Researcher: An arginine stands out on one helix of this site, in the bacterial enzyme 4-hydroxy-4-methyl-2-oxoglutarate aldolase.

The target sequence is: MQWATSDLCDAHDDVQVAEPRLRHVGGVTQFCGPVVTLKLFEDNSLVRSTLEEPGAGRVLVVDGGGSLRCALVGDQIAALAVRNAWAGIVVYGCVRDSAELGQLPIGIMALATHPRRSVKRGEGQRDLPVTFLGVTIRPGSYVYADADGLIVAETEL

The starting minibinder is: SEAQREHKILLVLYGAVNETLPKYGITLTDSQYDAMTDFMFKALKEMVEKGEESGKSPDEYFDEMKEKIREYIDNEEAVNKIIDSLIERLKKQ

Backbone model:
């Protein structure tokens, strides 16, 4: 099914539109799916463990607090997401290995790139509502992303 | 684009395989998994891109995939379920 975020906004007054601060760094720039949420800060333990699950076409949304001091996703974690059938990863924070990420057939959006890795202390929470860039994203909501941006819907559009 | 098409095909393919293998207690090495799924990916891509111009029906493509899956999986029910799941996921596309 062909869709565009602009068309979805025209058809649905109630979608939320994220502020345009996220960049596409993955190999595809159009992706959507039901959401799994993570809330964490500079610790990517839950990113890896969640992406080890069957994605079933879901999008992982990582509220990393907007930290610009380390990367939460690199090439190995992104390749894991591809193999586990995740449709995409949205990172309110940084990623690394951008050249490799751009070769993978998965959607990835992030605030920026950063070469330093995050820690793995097992911290963070899953399945909480997360709020950033003017949107609130709940577990099981849907996100739609393309070149124009990211929108959030409470149900599949 | 070609990247977008590949993305959709891989979601369907890995989704079907990853859903089915655990239900039948099947574990493949990474090299076995890659060999099986690389073949299936090429077949799906050809089927989607060429359609009837390929001279093969969808059933012929699925039969070829089943033959490849049988190289790694002895359980015929699991082989059939992988293809059934694949077909269901393609219909949702």
């Amino acid at each position: 099914m062909q869709w565009a975020t602009s068309d979805l906004c025209d058809a649905h007054d109630d979608v939320q539109v994220a502020e345009p601060r996220l960049r596409h760094v993955g190999g595809v720039t159009q992706f959507c799916g039901p959401v799994v949420t993570l809330k964490l800060f500079e610790d990517n333990s839950l990113v890896r463990s969640t992406l080890e699950e069957p994605g079933a076409g879901r999008v992982l949304v990582v509220d990393g607090g907007g930290s610009l001091r380390c990367a939460l996703v690199g090439d190995q974690i992104a390749a894991l997401a591809v193999r586990n059938a995740w449709a995409g990863i949205v990172v309110y924070g940084c990623v690394r290995d951008s050249a490799e990420l751009g070769q993978l057939p998965i959607g990835i959006m992030a605030l920026a790139t950063h070469p330093r890795r995050s820690v793995k202390r097992g911290e963070g929470q899953r399945d909480l509502p997360v709020t950033f860039l003017g949107v609130t994203i709940r577990p099981g909501s849907y996100v739609y992303a393309d070149a124009d941006g990211l929108i959030v819907a409470e149900t599949e559009l | 684009s070609e990247a977008q098409r590949e993305h959709k095909i891989l979601l369907v393919l890995y989704g079907a395989v990853n859903e089915t293998l655990p239900k039948y207690g099947i574990t493949l090495t990474d090299s076995q998994y890659d060999a099986m799924t690389d073949f299936m990916f090429k077949a799906l891509k050809e089927m989607v891109e060429k359609g009837e111009e390929s001279g093969k029906s969808p059933d012929e493509y699925f039969d070829e995939m089943k033959e490849k899956i049988r190289e790694y999986i002895d359980n015929e029910e699991a082989v059939n379920k992988i293809i059934d799941s694949l077909i269901e996921r393609l219909k949702k596309q």

How do they meet?

Modeller: Every structure and binding verdict here comes from computation, not measurement. That arginine, target Arg83, forms a salt bridge with Asp30 and lies against Tyr33, both on the binder's second helix. The binder's first helix runs past target Val28, Pro105 and Ala87, with its own Gln4, His7 and Asn18 hydrogen-bonding to the target backbone.

Researcher: What do the binder substitutions p.Lys8Tyr and p.Asp30Lys do?

Modeller: Predicted affinity decreases sharply, and no reliable binding mode emerges. Binder Lys8 only grazes target Met1, whereas Asp30 pairs with target Arg83. Repulsion from the new lysine is plausible, though the substitutions aren't separated.

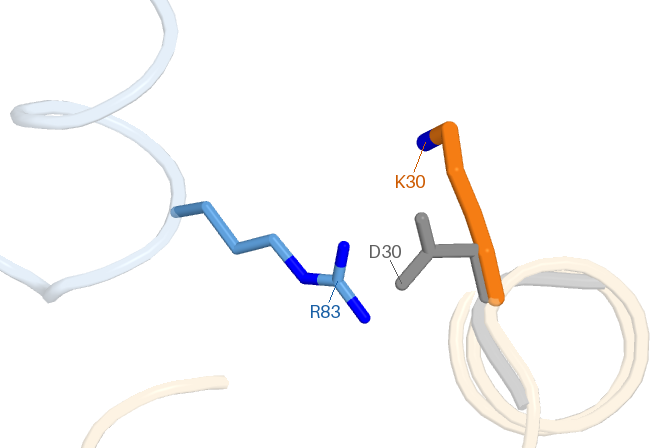
p.Asp30Lys near target Arg83, overlaid on the earlier pose, with the old side chain gray, the new orange and target residues blue. In every panel, a dashed line is a polar contact in that particular model; the description keeps to bonds found in a majority of the models.

Researcher: And p.Tyr14Ile, p.Asp30His and p.Tyr33Phe?

Modeller: The variant scores far below the starting design and cannot be placed with confidence. All three original residues contact target Arg83, with binder Tyr14 also reaching target Val82, so blame is hard to assign.

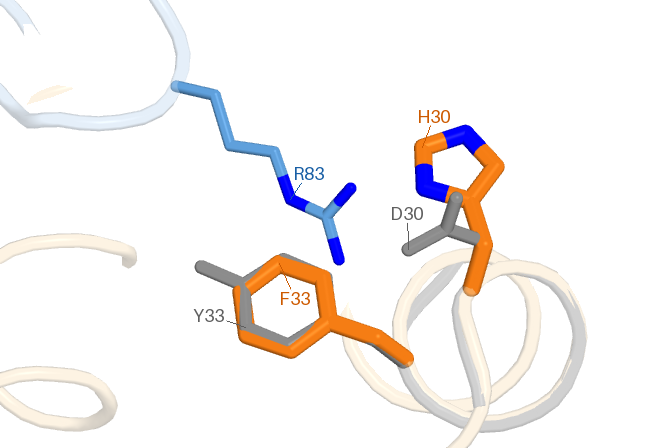
p.Asp30His and p.Tyr33Phe beside target Arg83, overlaid on the earlier pose.

Researcher: What about p.Gln4Glu with p.Glu52Lys?

Modeller: It underperforms badly in silico, with no dependable pose. Binder Gln4 hydrogen-bonds to the backbone of target Thr29 and Gln30. Glutamate has a similar shape but lacks the amide donor, which may matter more than changing Glu52, a binder loop residue without lasting contact.

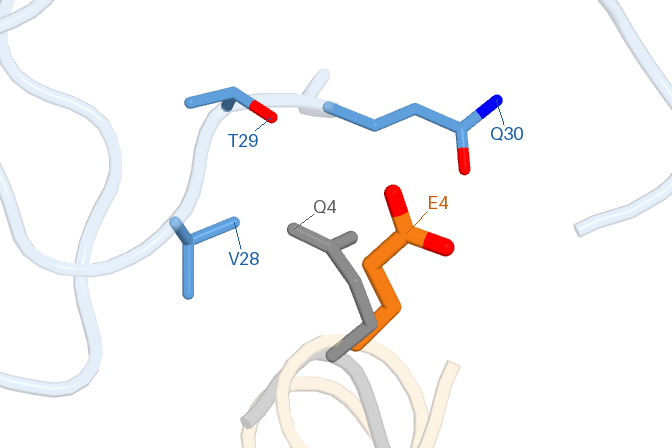
p.Gln4Glu with target Val28, Thr29 and Gln30.

Researcher: How do p.Gln4Met, p.Tyr33His and p.Gln93Glu fare?

Modeller: They score far below the start, and the placement is uncertain. Methionine cannot reproduce glutamine's hydrogen bonds, and histidine offers target Arg83 a smaller ring. Either could contribute, while the binder's terminal Gln93 only brushes target Met1.

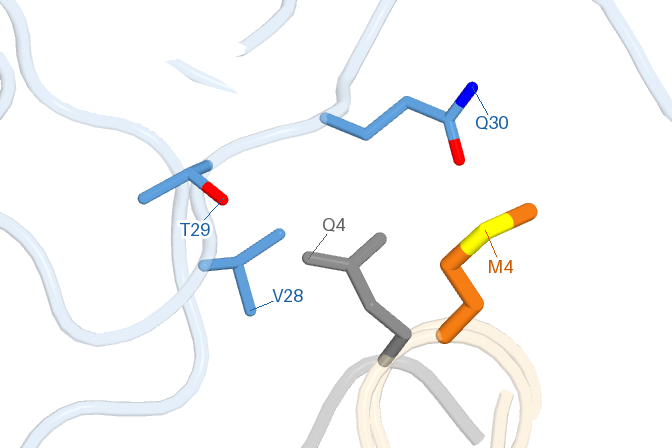
p.Gln4Met with target Val28, Thr29 and Gln30.

Researcher: And p.His7Leu with p.Gln93Met?

Modeller: Predicted affinity decreases steeply, leaving no credible arrangement. Binder His7 nestles among target Val28, Ala87 and Pro105 and hydrogen-bonds to the Ala87 backbone. Leucine supplies nonpolar bulk without that bond, a likelier cause than the peripheral substitution.

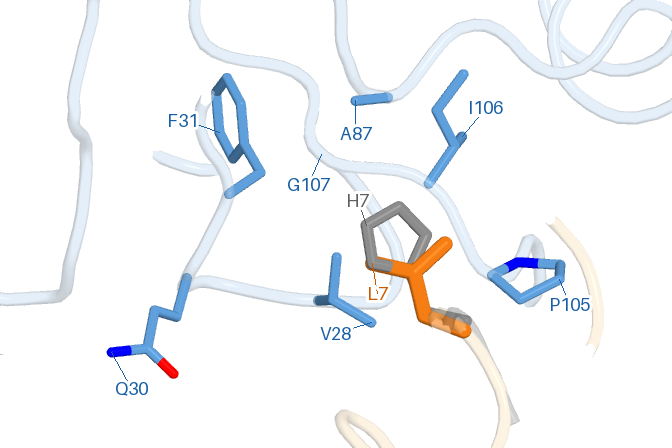
p.His7Leu amid target Val28, Ala87 and Pro105, overlaid on the earlier pose.

Researcher: What happens with p.Glu6Lys and p.Tyr33Phe?

Modeller: Predicted affinity increases, and this becomes the incumbent. Binder Glu6 has no stable contact, but Lys6 rests against target Pro105, presumably through its hydrocarbon stretch. Binder Phe33 still meets target Arg83, so that contact needs no hydroxyl, although neither substitution earns sole credit. In this design, binder Asp34 makes a salt bridge to the arginine.

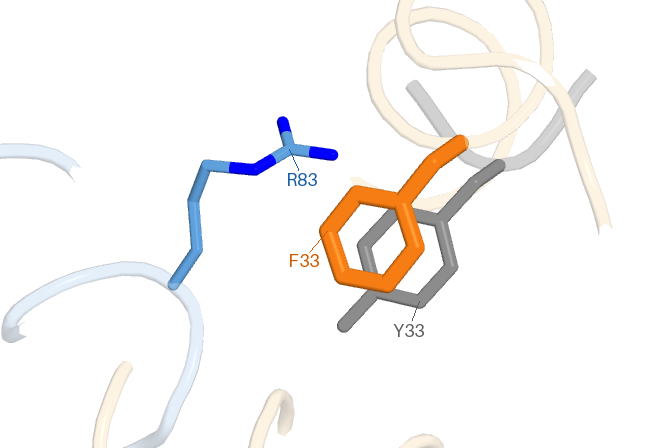
p.Tyr33Phe beside target Arg83.

Researcher: Building on that, what of p.Leu11Val, p.Phe33Asn and p.Asp34Ala?

Modeller: The combination scores far below the incumbent and has no trustworthy pose. Valine shortens the binder side chain covering target Ala85 and Ala87, while target Arg83 loses both an aromatic neighbour and a charge partner. Any of these losses could be responsible.

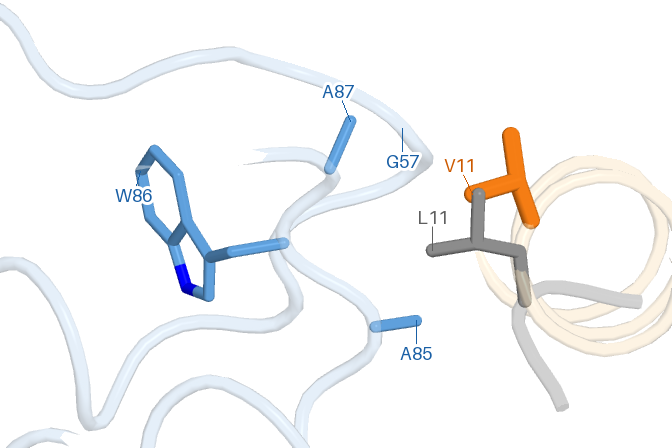
p.Leu11Val with target Gly57, Ala85, Trp86 and Ala87.

Researcher: And p.His7Met, p.Phe33Trp and p.Asp34Tyr?

Modeller: They underperform heavily in silico, with the binding mode unresolved. The binder gives up histidine's bond to target Ala87 and aspartate's charge beside target Arg83. Larger aromatic rings apparently don't compensate.

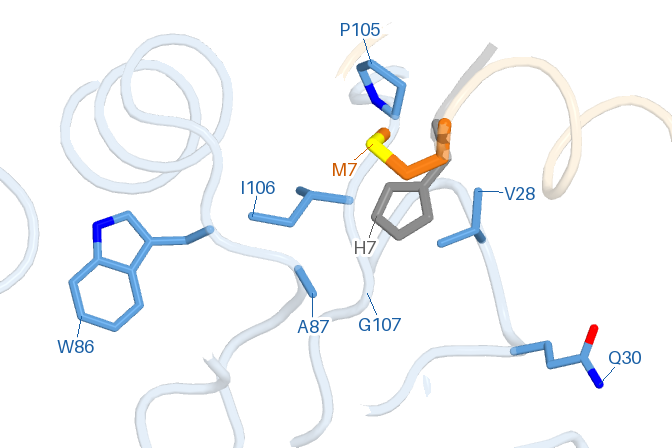
p.His7Met near target Val28, Ala87 and Pro105, overlaid on the earlier pose.

Researcher: What does the round with p.His7Trp, p.Lys8Ser and p.Leu10Trp give?

Modeller: A large decrease in predicted affinity, and no convincing complex. Binder His7 and Leu10 both lean on target Pro105, so two tryptophans may overcrowd that patch. Binder Lys8 merely skims target Gln2.

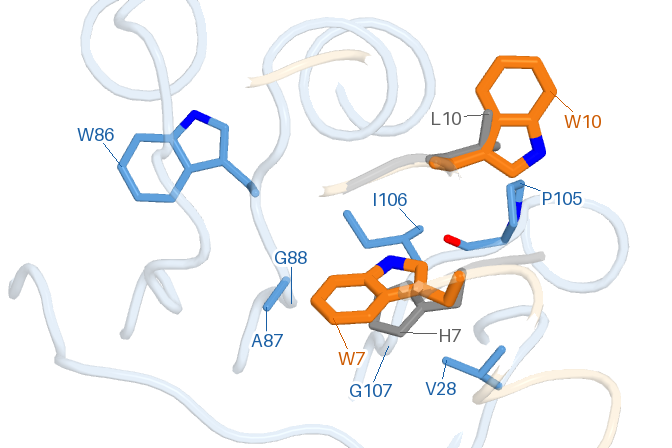
p.His7Trp and p.Leu10Trp near target Val28, Ala87 and Pro105, overlaid on the earlier pose.

Researcher: How about p.Ala3Leu, p.Ser31Lys and p.Ser57Thr?

Modeller: This variant outperforms the incumbent in silico, and all three substitutions carry forward. Binder Ala3 scarcely reaches target Gly27 and Val28, whereas Leu3 settles against target Gly27, Gln103 and Pro105. Binder positions 31 and 57 make no persistent contact before or after, so added nonpolar packing is the likely, though unisolated, cause. Meanwhile, binder Gln4 loses its contact with target Val28 and its bond to target Thr29.

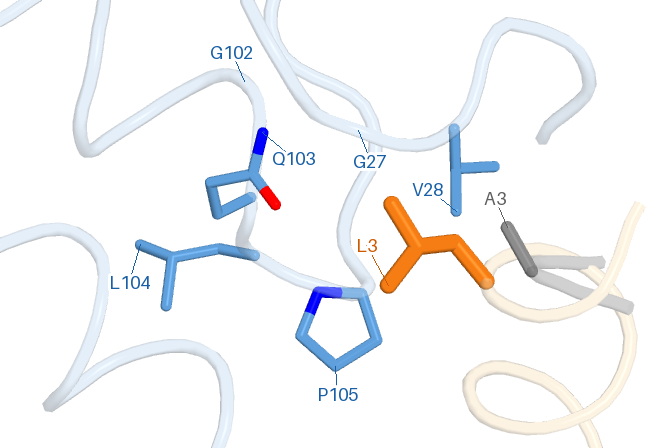
p.Ala3Leu with target Gly27, Val28, Gln103 and Pro105.

Researcher: What follows from p.Leu3Tyr, p.His7Ser and p.Gly15Glu?

Modeller: The design scores far below the new incumbent and lacks a reliable placement. Tyrosine may fit leucine's spot poorly, serine is probably too short to replace histidine, and glutamate adds bulk and charge near target Ala85.

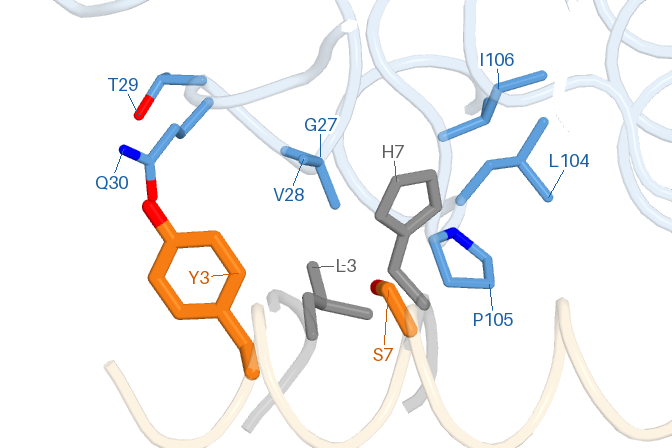
p.Leu3Tyr and p.His7Ser near target Gly27, Val28 and Pro105, overlaid on the earlier pose.

Researcher: And p.Tyr14Met, p.Gly15Phe and p.Asp34Gln?

Modeller: Predicted affinity decreases greatly. Binder Met14 keeps tyrosine's contacts with target Arg83 and Ala85 but loses Val82, and neutral Gln34 forfeits the binder's salt bridge. Binder Phe15 gains a contact with target Ala56, seemingly too little to offset these losses.

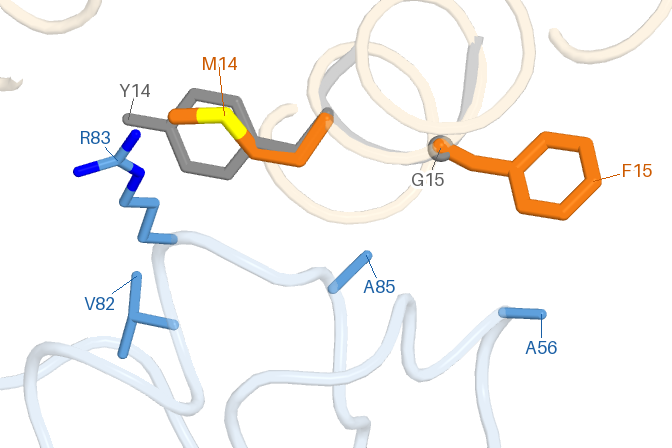
p.Tyr14Met and p.Gly15Phe with target Ala56, Val82, Arg83 and Ala85.

Researcher: What about p.Val12Ala, p.Pro22Ala and p.Lys31Ser?

Modeller: Predicted affinity is essentially unchanged, so the incumbent stays. That fits three binder positions that don't consistently touch the target with either side chain.

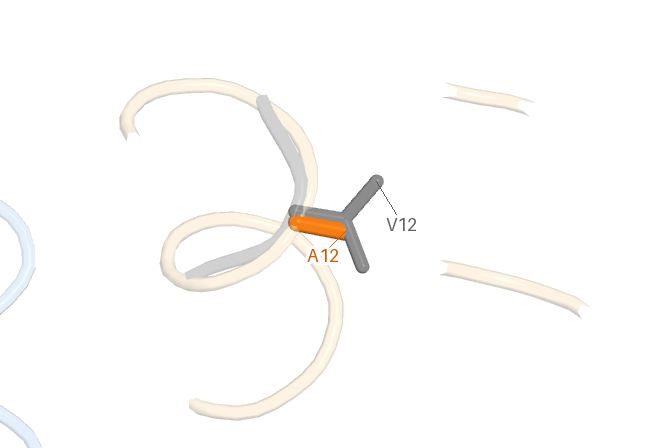
p.Val12Ala, with no target residue close enough to draw.

Researcher: How do p.Leu3Phe, p.Leu10Gly and p.Leu11Tyr compare?

Modeller: They underperform by a wide margin in silico, without a dependable pose. Rigid rings may not fit where binder Leu3 meets target Pro105 and binder Leu11 meets target Ala85 and Ala87. Binder Leu10 now touches the target only lightly, but glycine there could destabilize the helix.

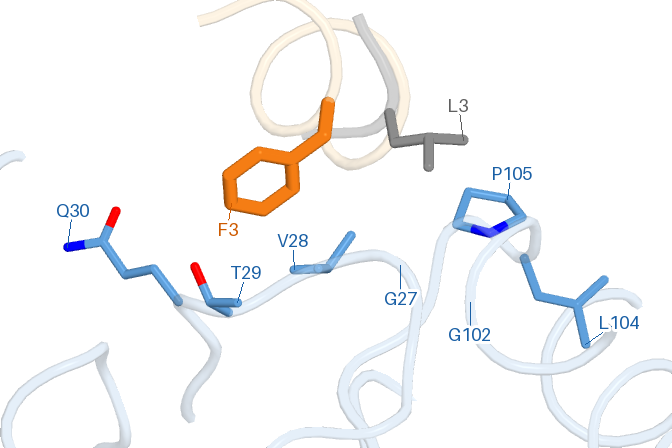
p.Leu3Phe near target Gly27, Val28 and Pro105, overlaid on the earlier pose.

Researcher: And p.Lys6Arg with p.Tyr14Thr?

Modeller: The pair scores far below the incumbent. Binder Arg6 preserves the contact with target Pro105, but Thr14 hardly reaches target Val82, Arg83 and Ala85, all of which tyrosine covers. Losing the ring is the likelier explanation.

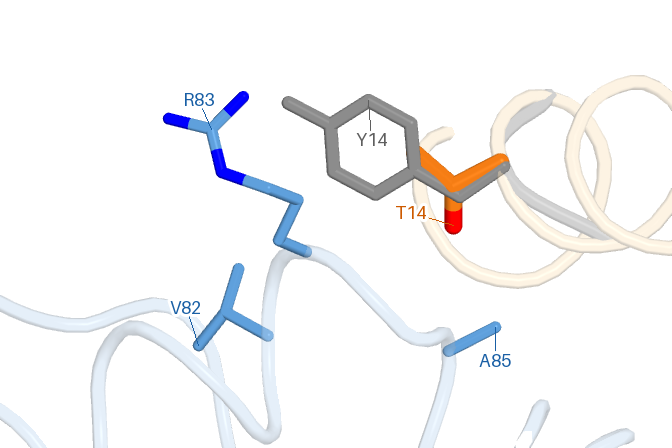
p.Tyr14Thr with target Val82, Arg83 and Ala85.

Researcher: What do p.Lys8Arg, p.Glu53Ala and p.Asp74Lys do?

Modeller: They score about level with the incumbent and aren't kept. These binder positions, one on the first helix and two in loops, have no sustained target contact in either design.

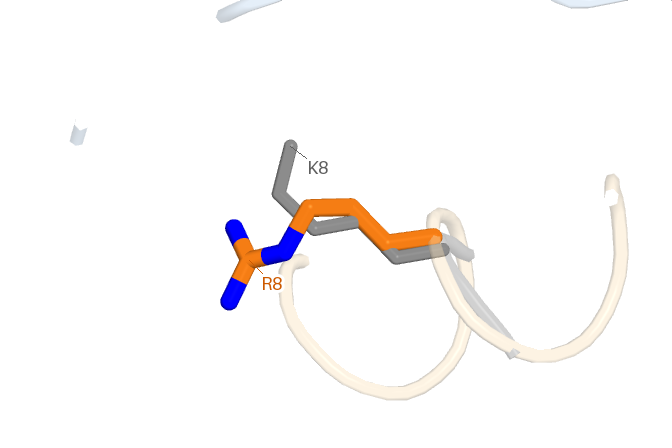
p.Lys8Arg, with no target residue near enough to show.

Researcher: And p.Gln4Glu with p.Leu10Met?

Modeller: Predicted affinity decreases sharply. Binder Glu4 lies against target Val28 and binder Met10 against target Pro105, but the hydrogen bond to the target's Gln30 backbone disappears. Both rounds with this glutamate suggest that the amide matters, though neither isolates it.

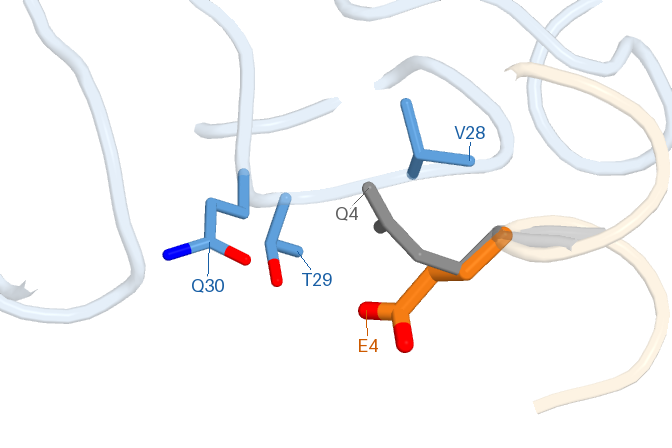
p.Gln4Glu beside target Val28, Thr29 and Gln30.

Researcher: Which design comes out best overall?

Modeller: The one carrying p.Ala3Leu, p.Glu6Lys, p.Ser31Lys, p.Tyr33Phe and p.Ser57Thr, which scores far above the start and has a confidently predicted interface.

Its sequence is: SELQRKHKILLVLYGAVNETLPKYGITLTDKQFDAMTDFMFKALKEMVEKGEESGKTPDEYFDEMKEKIREYIDNEEAVNKIIDSLIERLKKQ

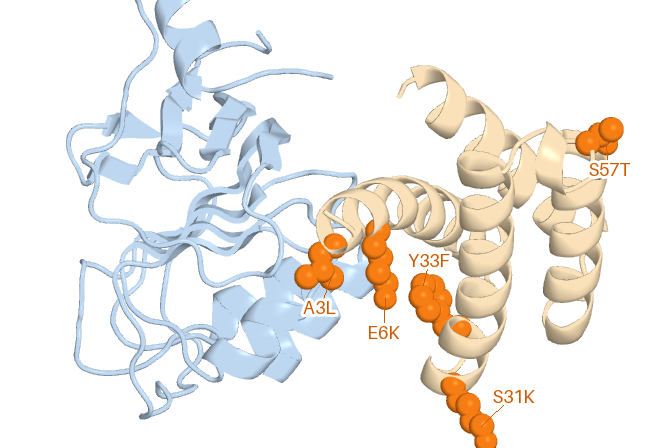
The final complex, with the target pale blue, the binder pale orange and side chains that differ from the start as orange spheres.

Researcher: So what does this target want from a binder?

Modeller: The predictions favor a helix combining close packing with hydrogen bonds to the target backbone. Binder Leu3 and Lys6 bring aliphatic surface to target Pro105, and binder Leu11 covers target Ala85 and Ala87. The binder's polar Gln4, His7 and Asn18 bond to the backbone of target Gln30, Ala87 and Arg83, respectively. Around that arginine, the predictions favor aromatic rings at binder positions 14 and 33 and a nearby carboxylate, here Asp34.

They disfavor designs that replace binder Gln4 or His7, shrink Tyr14, remove the arginine's acidic partner, or put bulky rings at binder positions 3, 10 or 11. Because the substitutions come in groups, each of these preferences remains an inference.